Interviewer: An aspartate on a helix of our target, 50S ribosomal protein L6, hydrogen-bonds to two consecutive backbone positions of a nanobody binder.

The target is: MVIGVTEGFTKKLQLVGVGYRAAVKGNVINLSLGFSHPVDHQLPAGITAECPTQTEIVLKGADKQVIGQVAADLRAYRRPEPYKGKGVRYADEVVRTKEAKKK

The starting nanobody is: QVQLVETGGGLVQPGGSLRLSCAASGFTLGYGMIGWARQVPGKGLEWVSRIFYTGSTLYQDSVKGRFTISRDNAKSTVYLQMNSLKPEDTAVYYCAKLYYEDGRIYYLWGQGTQVTVSS

A model of the two together, with the target as the first chain:
């Protein structure tokens, strides 16, 4: 007997920067990140996303490793810059400032 | 054990072409961005091109229209087709893949392959 459905894991990302936008349609996240074209990021099976605002992405799914990997890929499109934090970042991320430039 | 192995570098005249290959060993490409960075003499390491499992690609402005990144999931290989090569493209080219493990992000780097554009 299955005791119950495992509660899903969630991961939240934020877009920081003028004109940076995210939207979800079905299983695709459309990202406007200042490139010459928008980025369409298709979600793997078992992962869903929603955008509570145009600058927020919430990932949900049962596999914490897959959620983490998807979040890392989304962040990799535009890593946060050290001074202003522009980019795609985890909602709980402490964005490093000048120390990110130490040798 | 996992590794990335680059091949395809060499000496080529300006205007020529090369195709770099990056083969993954011990794992499949799967999720995680993979791409090419280069070490240009006298400069630091810079990203050249990146490809995501979705097929989305990013290019450094100086190579747009000349370089094309692609991936073959069945062969666990990423390619960089370099056309219209210029002397400023001379560099060691490294393949790199983003890994996520236990809440942390790592990059797996290959050993690099030399590309020299000279007449």
């Amino acid at each position: 007997m299955v005791i119950g459905v495992t509660e899903g894991f969630t991961k939240k990302l934020q877009l920081v920067g003028v004109g940076y936008r995210a939207a979800v349609k079905g299983n695709v996240i459309n990202l406007s990140l200042g490139f010459s074209h928008p980025v369409d990021h298709q979600l793997p099976a078992g992962i869903t996303a929603e955008c509570p605002t145009q600058t927020e992405i919430v990932l949900k799914g049962a596999d914490k490793q897959v959620i983490g990997q998807v979040a890392a890929d989304l962040r990799a499109y535009r890593r946060p810059e050290p001074y202003k934090g522009k980019g795609v970042r985890y909602a709980d991320e402490v964005v490093r400032t000048k120390e990110a430039k130490k040798k | 054990q996992v590794q990335l192995v680059e091949t395809g570098g060499g000496l080529v005249q300006p205007g020529g072409s090369l195709r770099l290959s990056c083969a993954a060993s011990g794992f499949t490409l799967g999720y995680g961005m993979i791409g090419w960075a280069r070490q240009v003499p006298g400069k630091g390491l810079e990203w050249v091109s990146r490809i995501f499992y979705t097929g989305s690609t990013l290019y450094q402005d100086s190579v747009k229209g000349r370089f094309t990144i692609s991936r073959d999931n069945a062969k666990s290989t990423v390619y960089l087709q370099m056309n219209s090569l210029k002397p400023e493209d001379t560099a060691v080219y490294y393949c790199a893949k983003l890994y996520y493990e236990d809440g942390r992000i790592y990059y797996l780097w290959g050993q690099g392959t030399q590309v020299t554009v000279s007449s």

What surrounds that aspartate?

Designer: It is target D73, held by the binder's first loop, CDR1. CDR2 spans that helix and a nearby strand, while CDR3 lies along the helix around target A72. All structures and binding outcomes here are predictions, with no measurements behind them.

Interviewer: What does the substitution F52W do in CDR2?

Designer: Predicted affinity increases, making this the working design. Tryptophan keeps phenylalanine's packing against target D73, A76 and Y77 and adds a hydrogen bond to the D73 backbone, which a phenyl ring cannot donate.

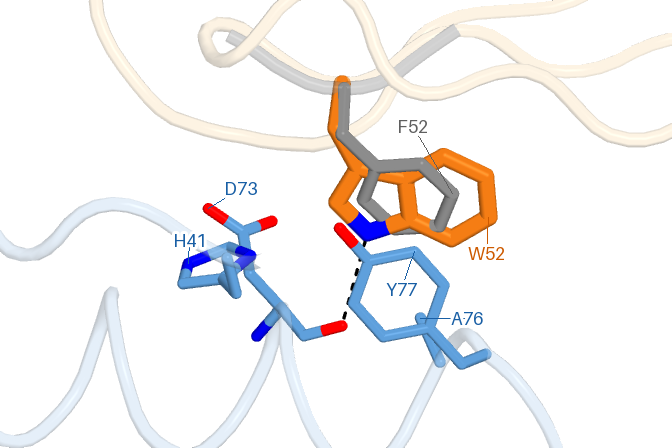
F52W beside target H41, D73, A76 and Y77, with the old side chain gray, the new orange and target residues blue. Only one of the repeated predictions is pictured each time, with dashes for its possible hydrogen bonds; some don't hold up in repeat predictions, and the text doesn't count them.

Interviewer: And R50W+D102S?

Designer: That is predicted to be very damaging. In CDR2, R50 hydrogen-bonds to the backbone of target A76, whereas D102 in CDR3 only grazes target Q65. The variant cannot be placed reliably, and arginine's loss seems the likelier cause.

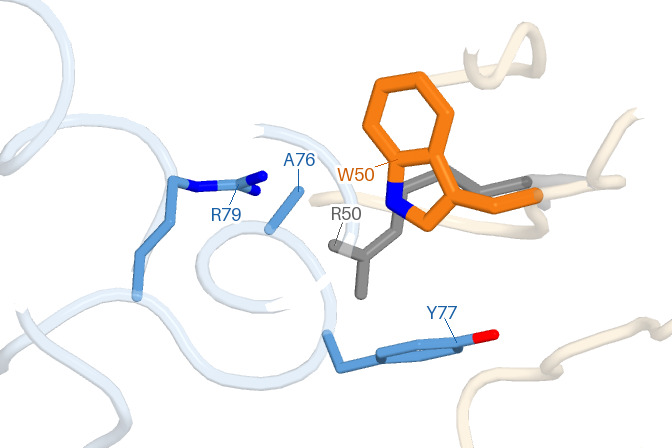
R50W near target A76, Y77 and R79.

Interviewer: What about R50Y alone?

Designer: It is predicted to bind far more weakly, with no dependable binding geometry. Tyrosine can donate a hydrogen bond, but its rigid ring probably cannot reach target A76 as flexible arginine does.

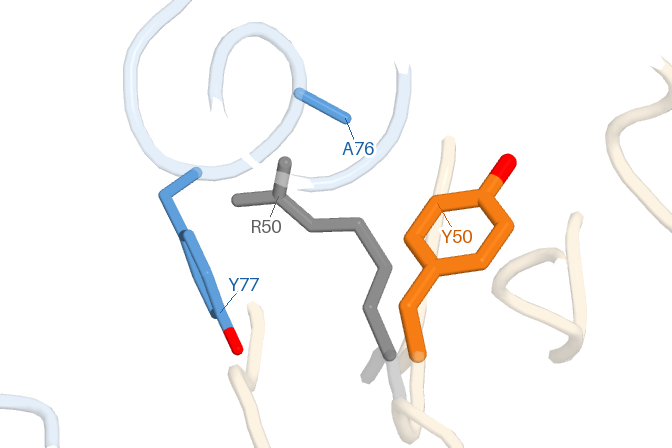
R50Y beside target A76 and Y77.

Interviewer: How does W52S fare?

Designer: Predicted affinity decreases sharply, and the binder's placement becomes uncertain. Serine is presumably too small to cover target D73, A76 and Y77.

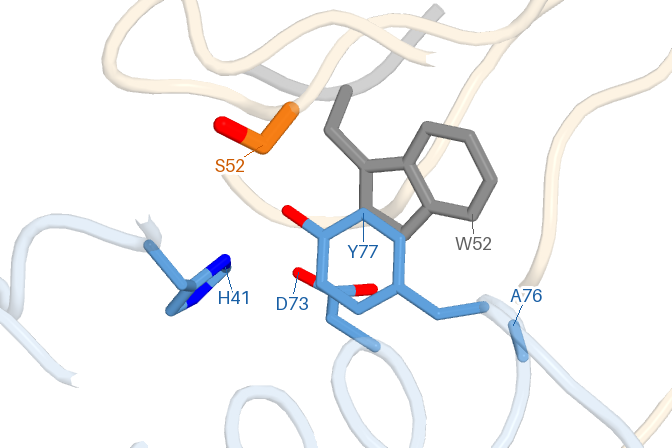
W52S with target H41, D73, A76 and Y77.

Interviewer: What comes of R50F+E101S?

Designer: This step is expected to reduce affinity greatly, and no convincing complex emerges. E101 in CDR3 merely brushes target Q65, so suspicion falls on phenylalanine, which cannot replace arginine's hydrogen bond.

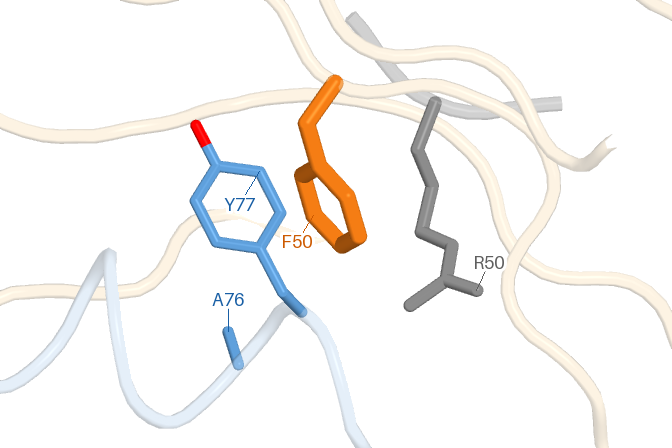
R50F near target A76 and Y77.

Interviewer: And L58I+L98F, in CDR2 and CDR3?

Designer: The pair is predicted to be highly damaging. I58 keeps target F35 but loses Y77, while F98 spreads from target A72 onto D73 and A76. Binder M33 loses its backbone bond to D73, and binder I105 leaves target Y90. The larger ring may crowd the helix, though neither substitution is isolated.

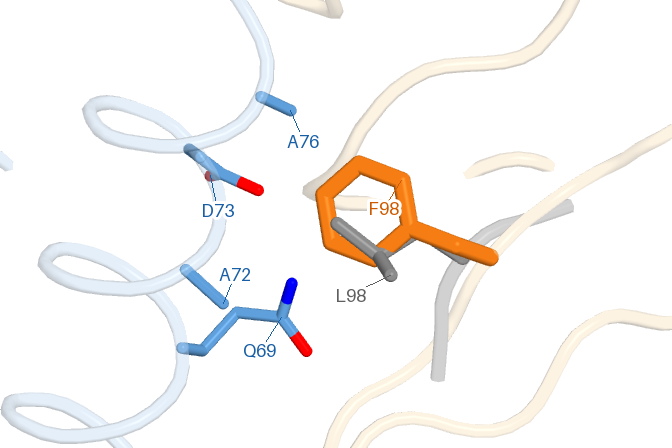
L98F against target Q69, A72, D73 and A76.

Interviewer: What about L98D+I105L, both in CDR3?

Designer: Predicted affinity falls steeply, with no trustworthy arrangement of the complex. Both original residues rest against target A72. Burying a charge beside that methyl group is plausibly costly, although the reshaped 105 may contribute.

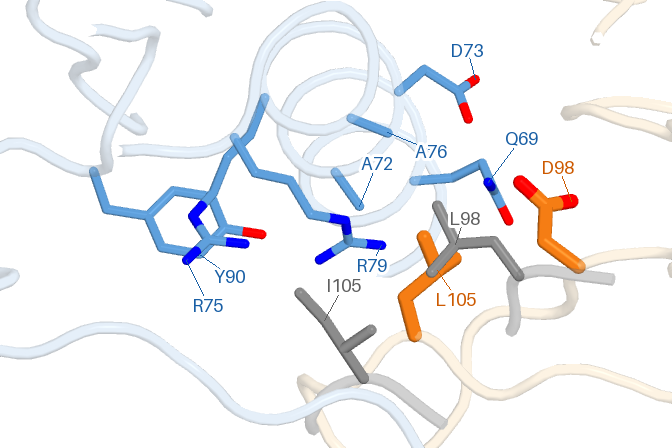
L98D+I105L with target A72, D73, A76 and Y90.

Interviewer: How about Y31L+S56T?

Designer: It is predicted to bind more tightly and becomes the working design. In CDR1, leucine retains target P44 and Q69 while giving up V66. In CDR2, threonine keeps target Y77 and reaches V39, perhaps through its extra methyl. Either substitution could supply the gain.

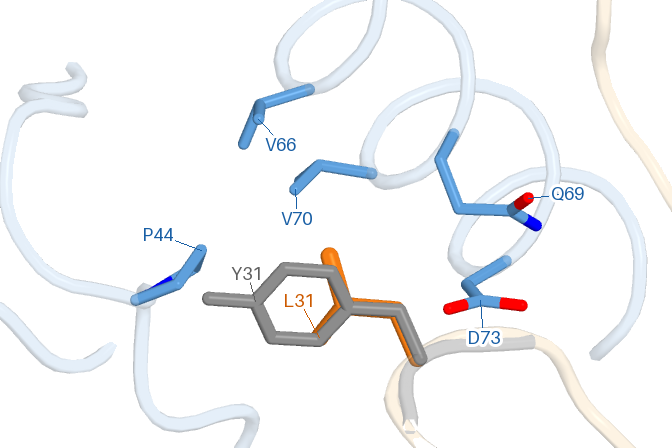
Y31L among target P44, V66 and Q69.

Interviewer: What does R50V do?

Designer: It is expected to reduce affinity severely. Valine makes no lasting contact, so the bond to target A76 disappears. With both a small residue and aromatics faring badly, arginine's reach and hydrogen bonding appear to matter.

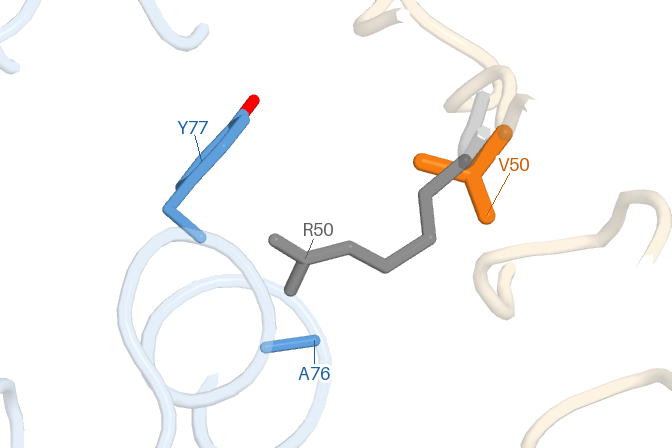
R50V beside target A76 and Y77.

Interviewer: And R104D+Y107W?

Designer: Predicted affinity decreases. Neither CDR3 position touches the target consistently, before or after, so the contacts leave this unexplained.

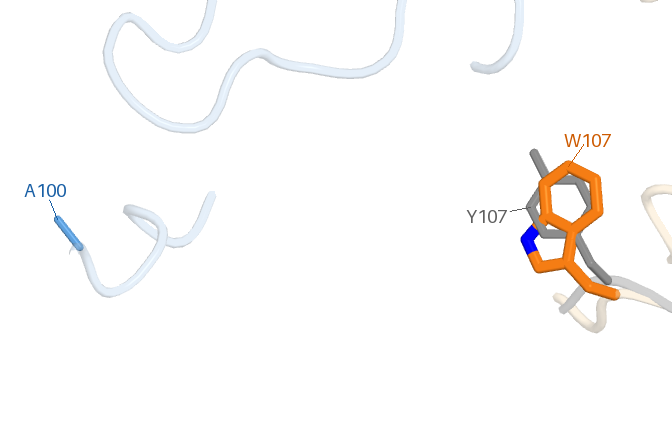
Y107W with target A100.

Interviewer: What happens with T54D+I105E?

Designer: This step is predicted to be advantageous and is carried forward. E105 preserves isoleucine's packing with target A72 and Y90, lies against R75, forms salt bridges with R75 and R79, and hydrogen-bonds to Y90. A carboxylate suits that basic patch. In CDR2, D54 gives up packing with target H41 but bonds to the Q42 backbone. Binder Y100 also gains packing and a hydrogen bond with target K11. The salt bridges look important, but the credit belongs to the pair.

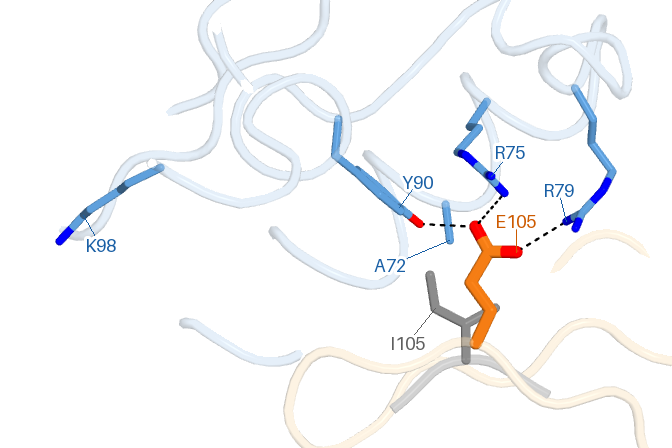
I105E among target A72, R75, R79 and Y90.

Interviewer: From there, what about W52F+L58Y?

Designer: It is predicted to bind much more weakly. F52 loses target H41 and the bond to D73, and binder D54 loses its bond to target Q42. Y58 adds target Y77 and binder Y107 bonds to target R79, apparently without compensating.

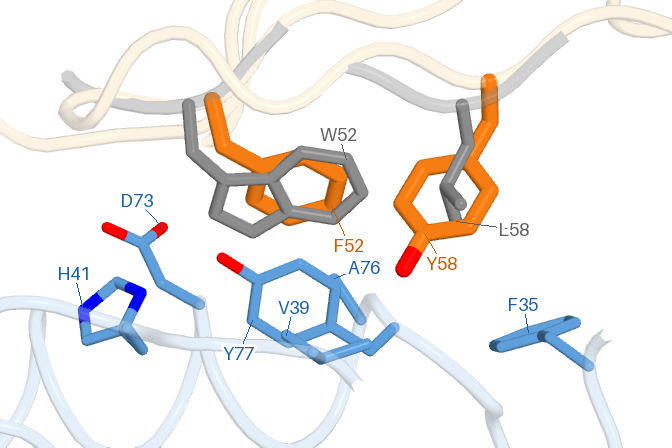
W52F+L58Y with target F35, H41, D73 and Y77.

Interviewer: And W52F+L98F?

Designer: Predicted affinity decreases greatly. Position 52 sheds the same contacts, while F98 stays against target A72 but lacks the backbone bond that L98 now makes to target Q69. Binder D54 and E105 also lose some packing, suggesting a wider disturbance.

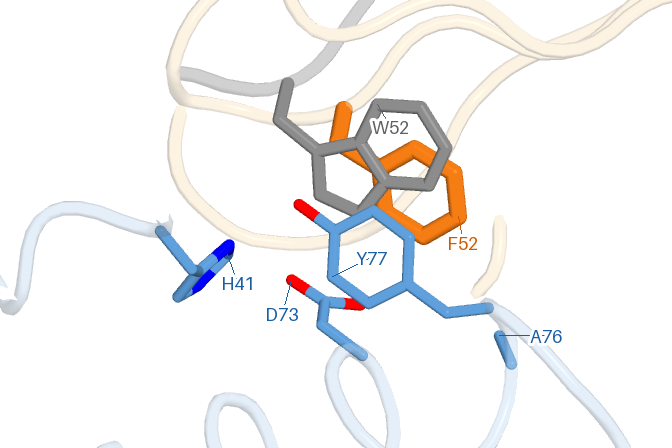
W52F beside target H41, D73, A76 and Y77.

Interviewer: How does L31Y+D54N compare?

Designer: It is predicted to be strongly damaging. Y31 touches target V66 instead of Q69. N54 bonds to target H41 instead of the Q42 backbone, and binder E105 loses packing with target R75. These exchanges seem unfavorable, but their effects cannot be separated.

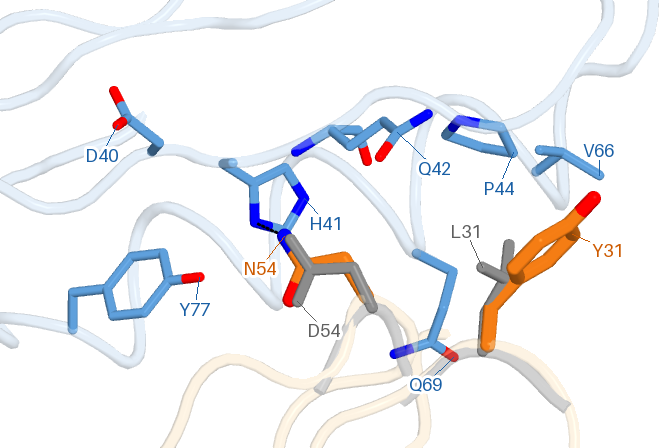
L31Y+D54N near target H41, Q42, P44, V66 and Q69.

Interviewer: What about W52V+Y53I?

Designer: That is expected to reduce affinity drastically, leaving no reliable model of the complex. Beside W52, Y53 normally covers target H41 and P44 and bonds to the Q42 backbone. Two smaller aliphatic side chains probably replace neither the rings' surface nor their hydrogen bonds.

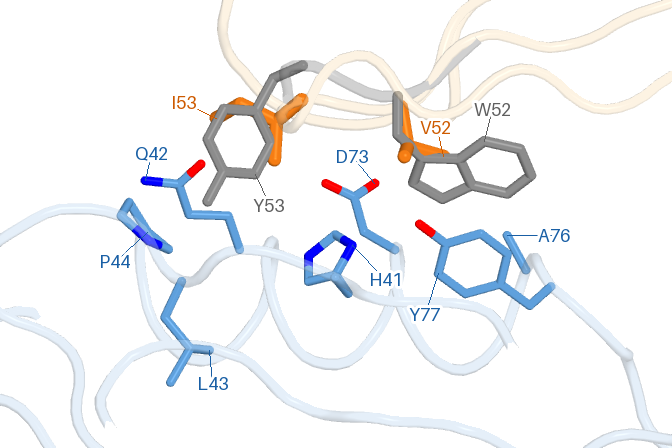
W52V+Y53I laid onto the working design's pose, with target H41, Q42, P44, D73 and Y77.

Interviewer: And G32H, in CDR1?

Designer: Predicted affinity drops a long way. Histidine packs against and bonds to target Q69, but glycine's backbone bond to target D73 goes, and binder L31 loses Q69. A side chain here may push the loop out of position.

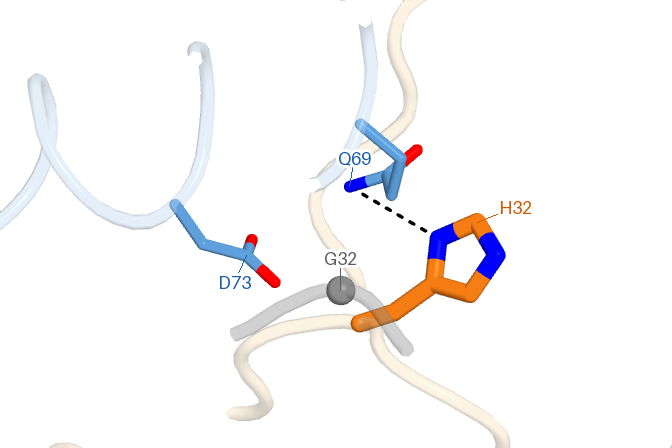
G32H beside target Q69 and D73.

Interviewer: What does L31Y+W52Y give?

Designer: It is predicted to bind far more weakly. Y31 again trades target Q69 for V66. Y52 loses target A76 and bonds to the backbone of Y77 rather than D73, so another aromatic donor need not reproduce tryptophan's geometry.

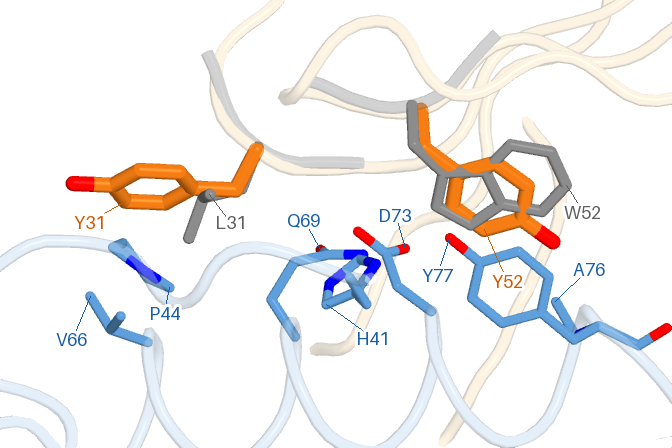
L31Y+W52Y with target V66, Q69, D73, A76 and Y77.

Interviewer: And W52F+T56I?

Designer: This is expected to reduce affinity. I56 keeps target Y77 and adds V39, which T56 no longer touches in the working design. That seemingly cannot offset F52 losing target H41 and the D73 bond.

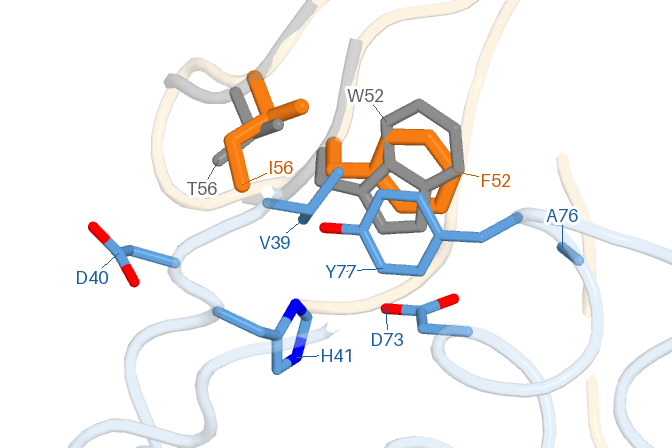
W52F+T56I near target V39, H41, D73 and Y77.

Interviewer: Which design comes out best overall?

Designer: The one carrying Y31L+F52W+T54D+S56T+I105E, which has a confidently modelled interface and is predicted to bind far more tightly than the start.

Its sequence is: QVQLVETGGGLVQPGGSLRLSCAASGFTLGLGMIGWARQVPGKGLEWVSRIWYDGTTLYQDSVKGRFTISRDNAKSTVYLQMNSLKPEDTAVYYCAKLYYEDGREYYLWGQGTQVTVSS

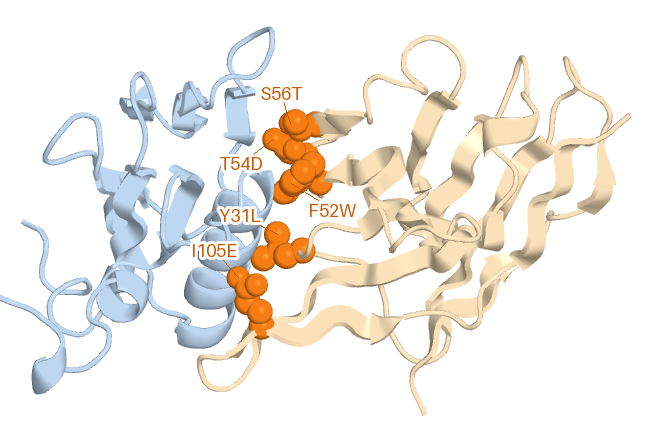
The whole final complex, with the target pale blue, the binder pale orange and side chains differing from the start as orange spheres.

Interviewer: What does this target want from a binder?

Designer: The predictions favor hydrogen bonds around its helix, supported by close packing. Single substitutions make the clearest case for three binder residues: arginine at 50 to reach the backbone of target A76, tryptophan at 52 to cover the helix and bond to target D73, and glycine at 32 to keep CDR1's backbone against that aspartate.

Paired substitutions support glutamate at 105 facing target R75 and R79, aspartate at 54 beside target Q42, leucine at 31 and threonine at 56. Binder Y53 and Y100 supply aromatic packing and hydrogen bonds, while L58 and L98 fit nonpolar spots at target F35 and A72.

The predictions argue against aromatics or valine at 50, smaller residues at 52, histidine at 32 and, less certainly, a ring or negative charge at 98. They also discourage gaining new contacts at the cost of existing backbone hydrogen bonds.